# Editing a minibinder against a DUF2384 domain-containing protein

The target is a DUF2384 domain-containing protein from Gammaproteobacteria.

Target sequence: MTYVGQSPTTSNLSVLESLGLPRNWLAAHQHIVSGVSPEIVVKLSKLLGSNTRTICQMIGISRDTLNRQIKRGNSLSTAQGDRVYWVALAVDAAISLHRGDTAKTMRWLTRSAWGLGGEKPADVITTPMGAQAVIDLVGRIRHGIPC

Starting binder sequence: SVEFVYEFIREQDRKVDRSGSPELERAWERIKAQLEKFLAALAKMSPDSDEYEDLIIEMIEFMWYGFDELQEIKRQQ

Here is the predicted structure of the unmutated complex.
């Protein structure tokens, strides 16, 4: 089940809903240009049971920059917010594949994938095209797993 | 699921004509052999284990990767 470009309709527990991010493309655009809170990176690390360093690597932001923006109460740049959003989308898909199990999700994200030319999803996710490739891969795998 | 992969193998063996293409035949035999290795490993594991679920996901990923290779070979011929 993939929710790219769809309005949220229901329950708590999706990654996007937990981060306060809209799924609708125009709403997401408006949120990103208005300024994504750097605290969202900390929230994502907590959701995954991972450290902030790992999340920063996926997003492509230094830990020093993140910590500085948090202390200053600044928003992420549009470019940084865009990367956060794409990472969140791909993580949302990966978590759905593992039915909410964050340990399994992190193992999958850090393991070489046949469908990604032997690269790890966590390494590919750092660009929007890579994040889309991860989302597409999840969709294909789900076709071979019972609902 | 395991059943999905067994059905994929059955369909590829029965319904796909590879006559006249040694490259396509060799590719299928390699892919099938690897899928059978996955299935054999799964048969020795507890279905309740995390390792079982992880291997299922990897096997289905490999199956689609192999299918794409077969389609690309076909397209080039």
């Amino acid at each position: 089940m993939t929710y790219v470009g769809q309005s949220p309709t229901t329950s708590n527990l999706s990654v996007l809903e937990s981060l306060g991010l809209p799924r609708n493309w125009l709403a997401a655009h408006q949120h990103i240009v208005s300024g994504v809170s750097p605290e969202i990176v900390v929230k994502l690390s907590k959701l995954l049971g991972s450290n902030t360093r790992t999340i920063c690597q996926m997003i492509g932001i230094s830990r020093d920059t993140l910590n500085r923006q948090i202390k200053r109460g600044n928003s992420l740049s549009t470019a940084q917010g865009d990367r956060v959003y794409w990472v969140a989308l791909a993580v949302d898909a990966a978590i759905s594949l593992h039915r909410g199990d964050t340990a399994k999700t992190m193992r999958w994200l850090t393991r070489s994938a046949w469908g990604l030319g032997g690269e790890k999803p966590a390494d590919v996710i750092t660009t929007p095209m890579g994040a889309q490739a991860v989302i597409d891969l999840v969709g294909r795998i789900r076709h071979g797993i019972p609902c | 699921s395991v059943e999905f992969v067994y059905e994929f193998i059955r369909e590829q063996d029965r319904k796909v004509d590879r006559s006249g293409s040694p490259e396509l035949e060799r590719a299928w035999e390699r892919i099938k052999a690897q899928l059978e290795k996955f299935l054999a490993a799964l048969a020795k594991m507890s279905p309740d284990s995390d390792e079982y679920e992880d291997l299922i996901i990897e096997m289905i990923e490999f199956m689609w990767y192999g299918f794409d290779e077969l389609q690309e070979i076909k397209r080039q011929q």

Nothing here has been measured: every structure and every effect on binding is a computed prediction.

## Round 1: D54E

In your view, does D54E make the binder stick better to the target?

Prediction: Yes, it improves binding. In the binder's third helix, Asp54 forms a salt bridge with target Arg107, and Glu54 keeps it. The extra methylene may let the same negative charge meet the arginine more comfortably, though the contacts alone do not explain the gain. D54E is carried forward.

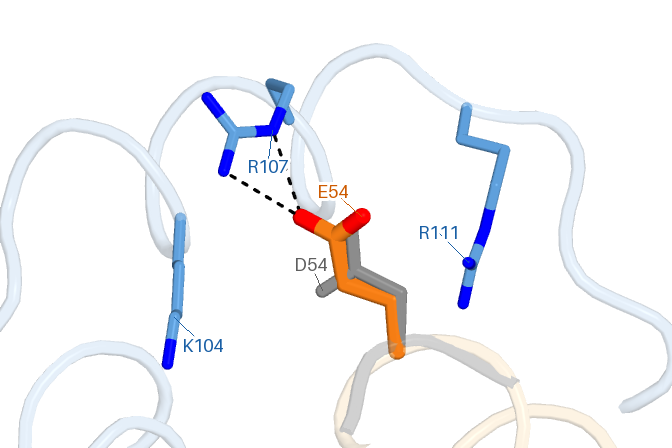
D54E beside target Lys104, Arg107 and Arg111, with the old side chain gray, the new one orange and target residues blue. The close-ups each come from a single predicted structure, whose polar contacts are dashed; the discussion ignores those that don't recur across predictions.

## Round 2: F67W

Does F67W do anything to binding at all?

Prediction: Not really, it is neutral. Binder Phe67, in the third helix, only grazes target Arg140, and the larger tryptophan does no more. Elsewhere, binder Glu53 loses a salt bridge with target Arg99 at no evident cost. The edit is not kept.

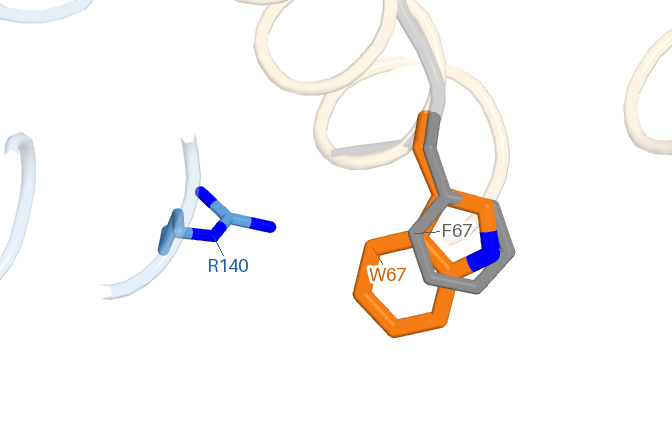
F67W with target Arg140.

## Round 3: E61W

Does E61W sacrifice binding strength?

Prediction: Yes, a great deal of strength is sacrificed. Binder Glu61, midway along the third helix, hydrogen-bonds to the backbone of target Trp114 and Gly115 while resting against Ala113, Trp114, Leu137 and Ile141.

The variant cannot be placed reliably on the target, so its contacts are unknown. A bulky indole probably fits poorly here, and it cannot accept hydrogen bonds as a carboxylate does. The edit is dropped.

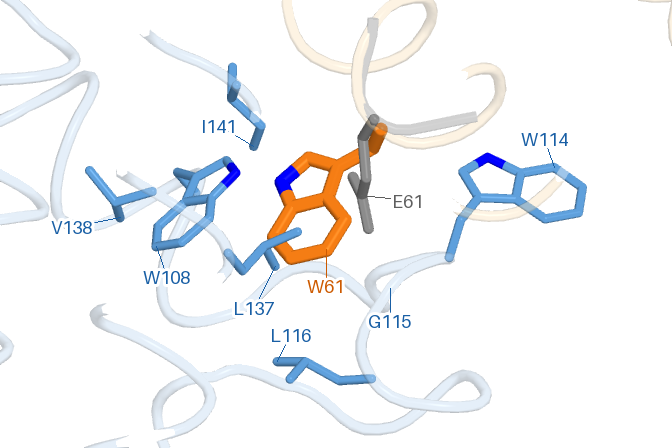
E61W laid onto the earlier design's pose, with target residues including Trp114, Gly115, Leu137 and Ile141.

## Round 4: E61D

Does E61D improve binding to the target?

Prediction: Yes. Binder Asp61 preserves the hydrogen bonds to the backbone of target Trp114 and Gly115. It still lies against Trp114 and Ile141, though no longer against Ala113 or Leu137, and binder Glu54 gains a salt bridge with target Arg111.

The shorter acid may hold the same loop while letting the helix settle more favorably. E61D joins D54E in the best design so far.

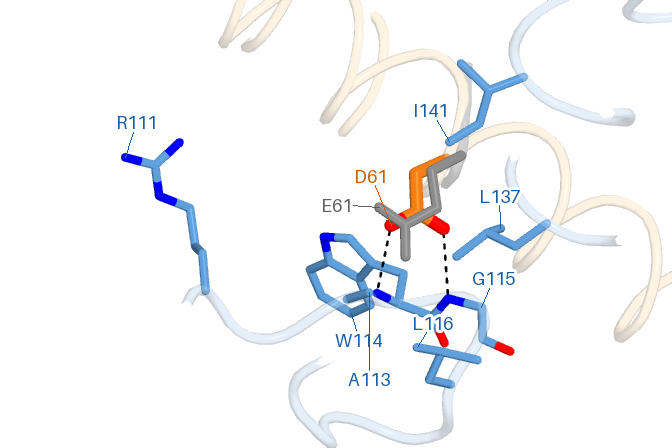
E61D with target residues including Arg111, Trp114, Gly115 and Ile141.

## Round 5: F8W

How would you characterize the binding outcome of F8W?

Prediction: Essentially unchanged binding. Neither Phe8 nor Trp8, in the binder's first helix, makes lasting contact with the target, so the larger ring seems to have nothing to hold. Phe8 stays.

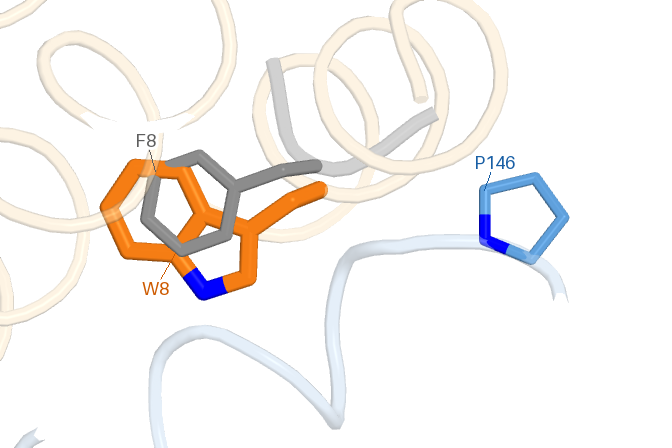
F8W with target Pro146.

## Round 6: D50I and F62V

Would you expect D50I and F62V together to make the binder stick better?

Prediction: No, they make binding far worse. Binder Asp50, early in the third helix, forms salt bridges with target Lys104 and Arg107, although it also lies near the like charge of target Asp101. Ile50 still touches Lys104 but gives up the attraction along with the repulsion.

Farther along the helix, Val62 meets target Trp114, as Phe62 does. Packing is lost between binder Glu53 and target Lys104, and between binder Asp61 and target Ile141. The missing charge, the missing ring or both could be responsible. Neither edit is kept.

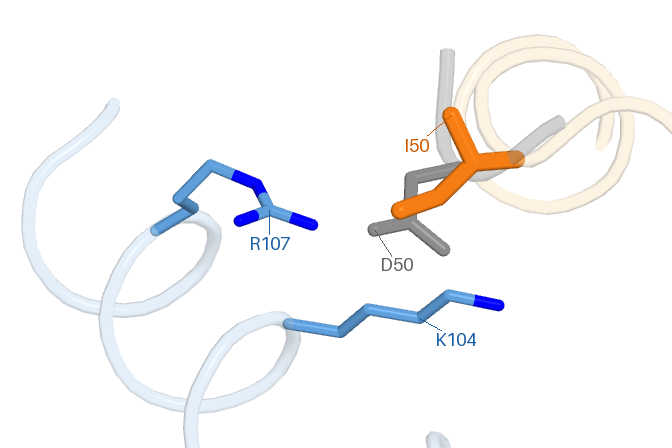
D50I with target Lys104 and Arg107.

## Round 7: E54W and D61I

Do E54W and D61I together do anything to binding?

Prediction: Yes, they weaken it greatly. Binder Trp54 trades the salt bridges with target Arg107 and Arg111 for a hydrogen bond to His98 and packing against Lys104, Arg107, Trp108 and Arg111. Binder Ile61 touches target Trp114, Gly115, Leu137 and Ile141, but loses the aspartate's hydrogen bonds to the loop backbone.

The binder also shifts, rearranging contacts along its first and third helices. Added nonpolar surface apparently cannot replace the acids' polar interactions, though the loss cannot be assigned to either edit alone. Both are dropped.

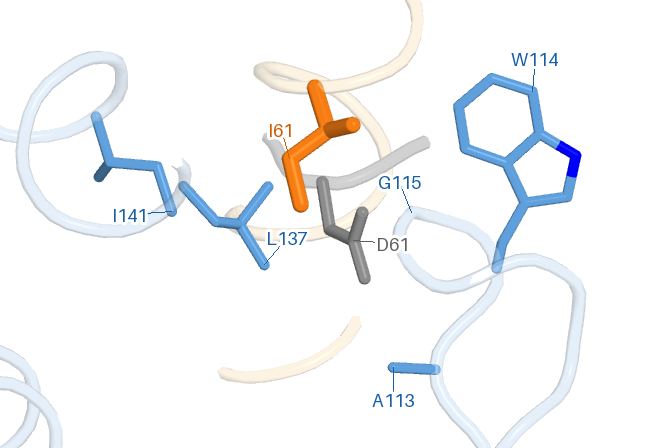
D61I with target Ala113, Trp114, Gly115, Leu137 and Ile141.

## Round 8: F62Y and W64D

Does combining F62Y with W64D sacrifice binding strength?

Prediction: Yes, strength is sacrificed. Binder Tyr62 maintains the phenylalanine's contact with target Trp114. On the same helix, Trp64 lies against target Arg140 and hydrogen-bonds to its backbone. Asp64 stays in contact but exchanges that bond for a salt bridge.

Meanwhile, binder Asp68 loses its own bridge to Arg140, and binder Ile57 loses contact with target His98. The new acid may simply take over a partner that is already engaged, although the tyrosine could also contribute to the decline. Neither edit is retained.

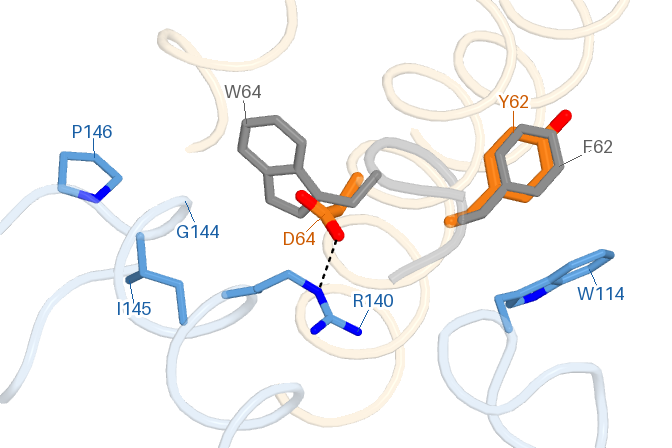
W64D and F62Y with target Trp114, Arg140, Gly144, Ile145 and Pro146.

## Round 9: F67W

With Asp61 now in the binder, does F67W improve binding?

Prediction: No, it is roughly neutral. Either ring at binder position 67 still only brushes target Arg140, so E61D appears to have opened no new opportunity for tryptophan. Phe67 remains.

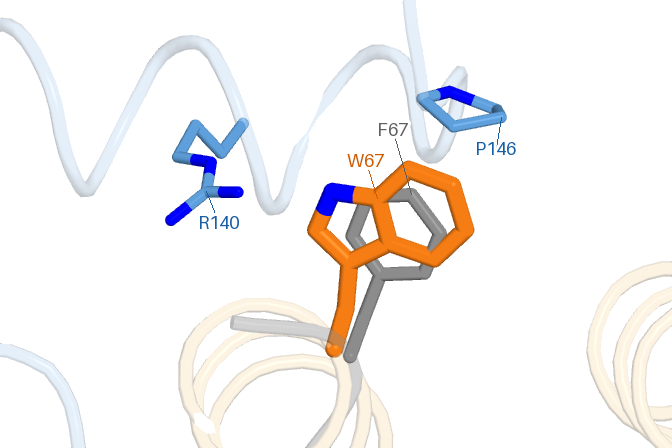
F67W with target Arg140 and Pro146.

## Round 10: D61Y and F62I

What is the binding outcome of D61Y with F62I?

Prediction: Severely impaired binding. In the best design so far, binder Asp61 bonds to the backbone of target Trp114 and Gly115, and binder Phe62 leans on Trp114. The variant has no dependable pose from which to read new contacts.

The result echoes E61W, suggesting again that an aromatic ring cannot replace the acid at position 61, but F62I may share the blame. Both edits are discarded.

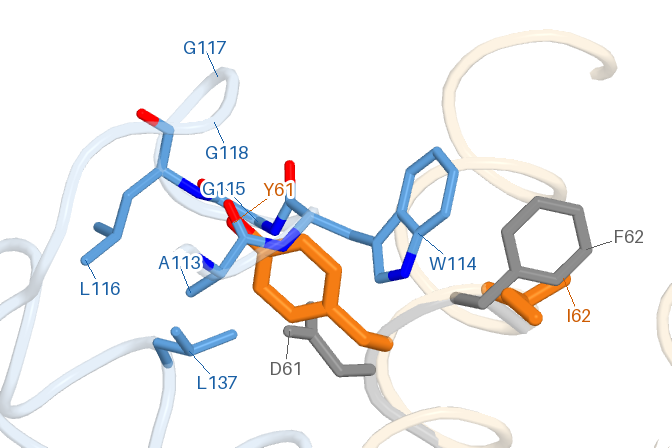
D61Y and F62I laid onto the earlier design's pose, with target residues including Ala113, Trp114, Gly115 and Leu137.

## Round 11: E54V and F62L

In your view, do E54V and F62L help the binder stick to the target?

Prediction: No, they make binding worse. Binder Val54 is short and uncharged, and scarcely reaches target Arg107 and Arg111, the glutamate's salt-bridge partners. Binder Leu62 keeps contact with target Trp114.

The binder moves, bringing its Phe4, Phe8 and Gln34 against target Met1, Pro146 and Trp114, respectively. Binder Phe4 leaves target Gly144, and binder Asp61 leaves target Ile141. Lost charge pairing is a plausible cause, but its effect cannot be separated from that of F62L. Neither edit is kept.

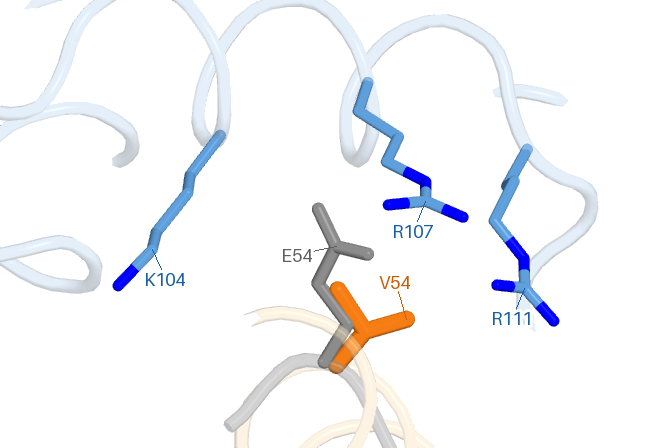
E54V with target Lys104, Arg107 and Arg111.

## Round 12: F4K and E53D

Do F4K and E53D together affect binding at all?

Prediction: Yes, they strengthen it. In the binder's first helix, Phe4 rests on target Gly144, whereas Lys4 only skims Ile145. In the third helix, Asp53 keeps the glutamate's salt bridge with target Lys104 without packing against it.

Binder Val5 and Phe8 now settle against target Ile145, and Phe8 also meets Pro146, while binder Ile57 loses contact with target His98. A better seating of the first helix may explain the gain, but neither edit is tested alone. Both enter the best design so far.

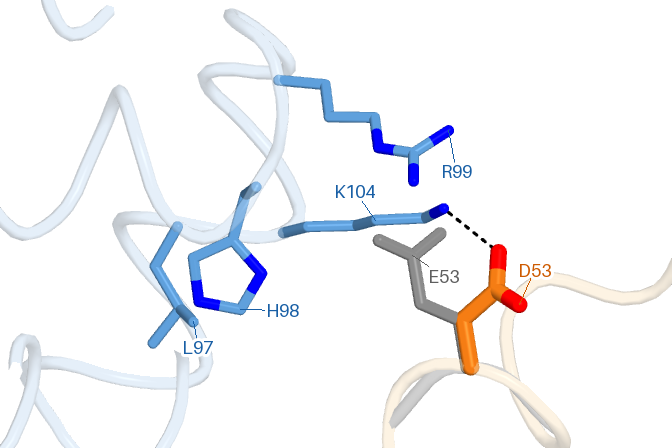
E53D with target Leu97, His98, Arg99 and Lys104.

## Round 13: F67W

On this updated binder, does F67W sacrifice binding strength?

Prediction: No, strength is preserved at about the same level. Binder Phe67 now lies against target Pro146 and Cys147, and Trp67 covers the same residues. Binder Glu58 gains a hydrogen bond to target Trp114 without evident benefit. The smaller ring seems sufficient and stays.

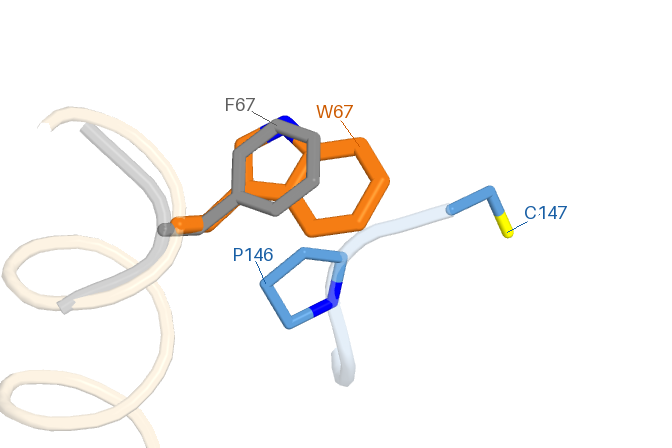
F67W with target Pro146 and Cys147.

## Round 14: F67M

Does F67M improve binding to the target?

Prediction: No, it is roughly neutral. Binder Met67 keeps the contact with target Pro146 but loses Cys147, and binder Glu58 again hydrogen-bonds to target Trp114. A flexible nonpolar chain seems to serve about as well as a ring. The edit is not adopted.

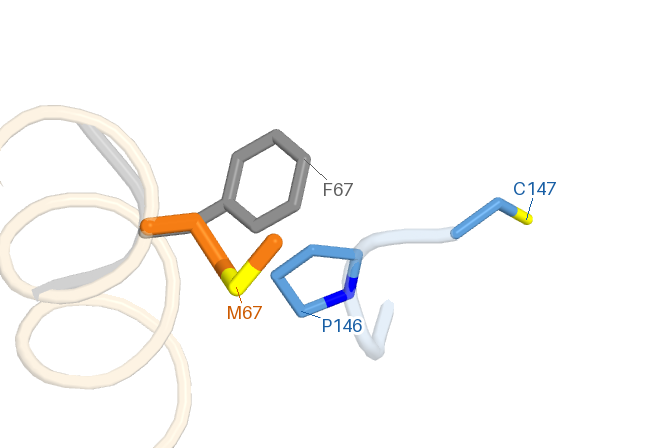
F67M with target Pro146 and Cys147.

## Round 15: Y65K

How would you describe the binding outcome of Y65K?

Prediction: Binding is about unchanged. Binder Tyr65, in the third helix, sits against target Trp114. Lys65 does too, plausibly through the hydrocarbon part of its side chain. Binder Glu58 gains packing and a hydrogen bond with that same tryptophan, but there is no clear net advantage, and Tyr65 stays.

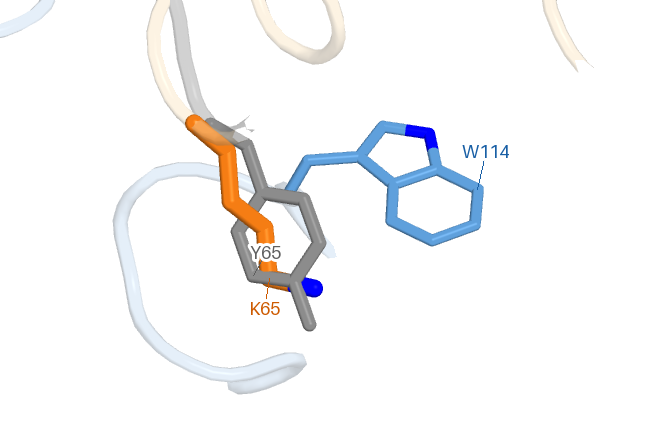
Y65K with target Trp114.

## Round 16: E58Y

Would you say E58Y makes the binder stick better?

Prediction: No, binding stays roughly where it is. Binder Glu58, in the third helix, makes only glancing contact with target Trp114, while Tyr58 lies against target Trp108 and Arg111. The contacts do not explain why this added packing brings no gain. The edit is set aside.

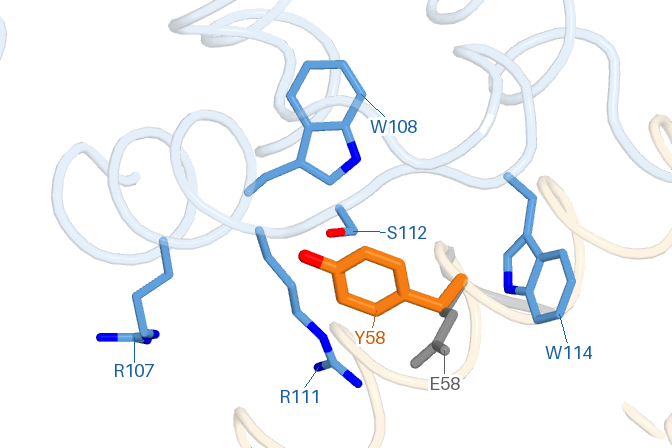
E58Y with target Arg107, Trp108, Arg111, Ser112 and Trp114.

## Round 17: F67Y

Does F67Y do anything to binding at all?

Prediction: Not really, it is neutral. Binder Tyr67 keeps the phenylalanine's contacts with target Pro146 and Cys147 and adds a hydrogen bond to the Cys147 backbone. That bond may only repay the cost of taking the hydroxyl away from water. Phe67 is retained.

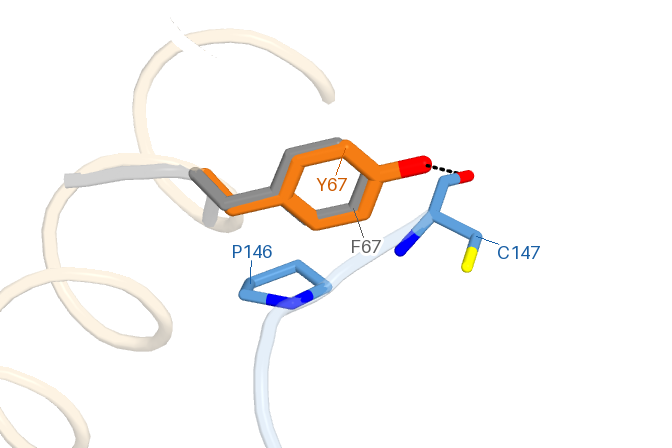
F67Y with target Pro146 and Cys147.

## The final design

The best design overall comes from round 12 and carries F4K, E53D, D54E and E61D. It is predicted to bind far better than the starting design, and its interface is modelled with confidence.

Final binder sequence: SVEKVYEFIREQDRKVDRSGSPELERAWERIKAQLEKFLAALAKMSPDSDEYDELIIEMIDFMWYGFDELQEIKRQQ

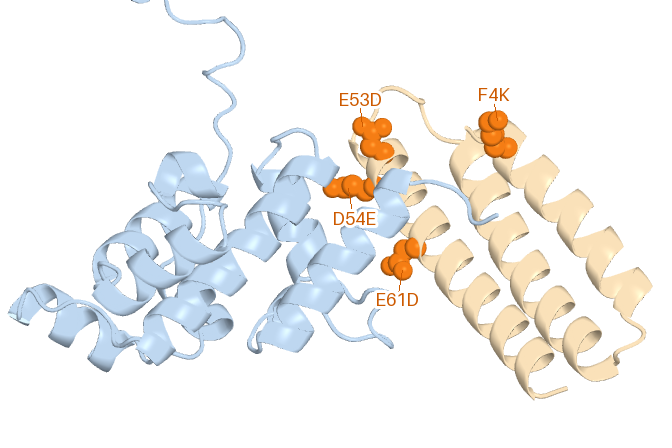
The whole final complex, with the target pale blue, the binder pale orange and side chains that differ from the start as orange spheres.

## What does this target want from a binder?

The predictions most clearly favor an acid at binder position 61, where it hydrogen-bonds to the backbone of target Trp114 and Gly115. Aspartate does better than glutamate. They also favor acids facing the target's basic patch: binder Asp50 and Asp53 pair with target Lys104, and at position 54 the longer glutamate is preferred opposite target Arg107.

Nonpolar side chains carry much of the remaining modelled interface. Binder Ile57 and Ile60, never edited, cover target Ile141, and binder Phe62 and Tyr65 meet target Trp114. Binder Val5, Phe8, Met63 and Phe67 gather along the target's tail, from Ile145 to Cys147. Target Arg140 is held by binder Trp64, through packing and a backbone hydrogen bond, and by binder Asp68, through a salt bridge.

The predictions argue against bulky or nonpolar residues at binder position 61. They also discourage removing the acids at 50 and 54 or replacing Phe62 and Trp64, though that evidence comes only from paired edits. Positions 8, 58, 65 and 67 tolerate the replacements tried, but extra bulk or new contacts there bring no predicted gain in binding.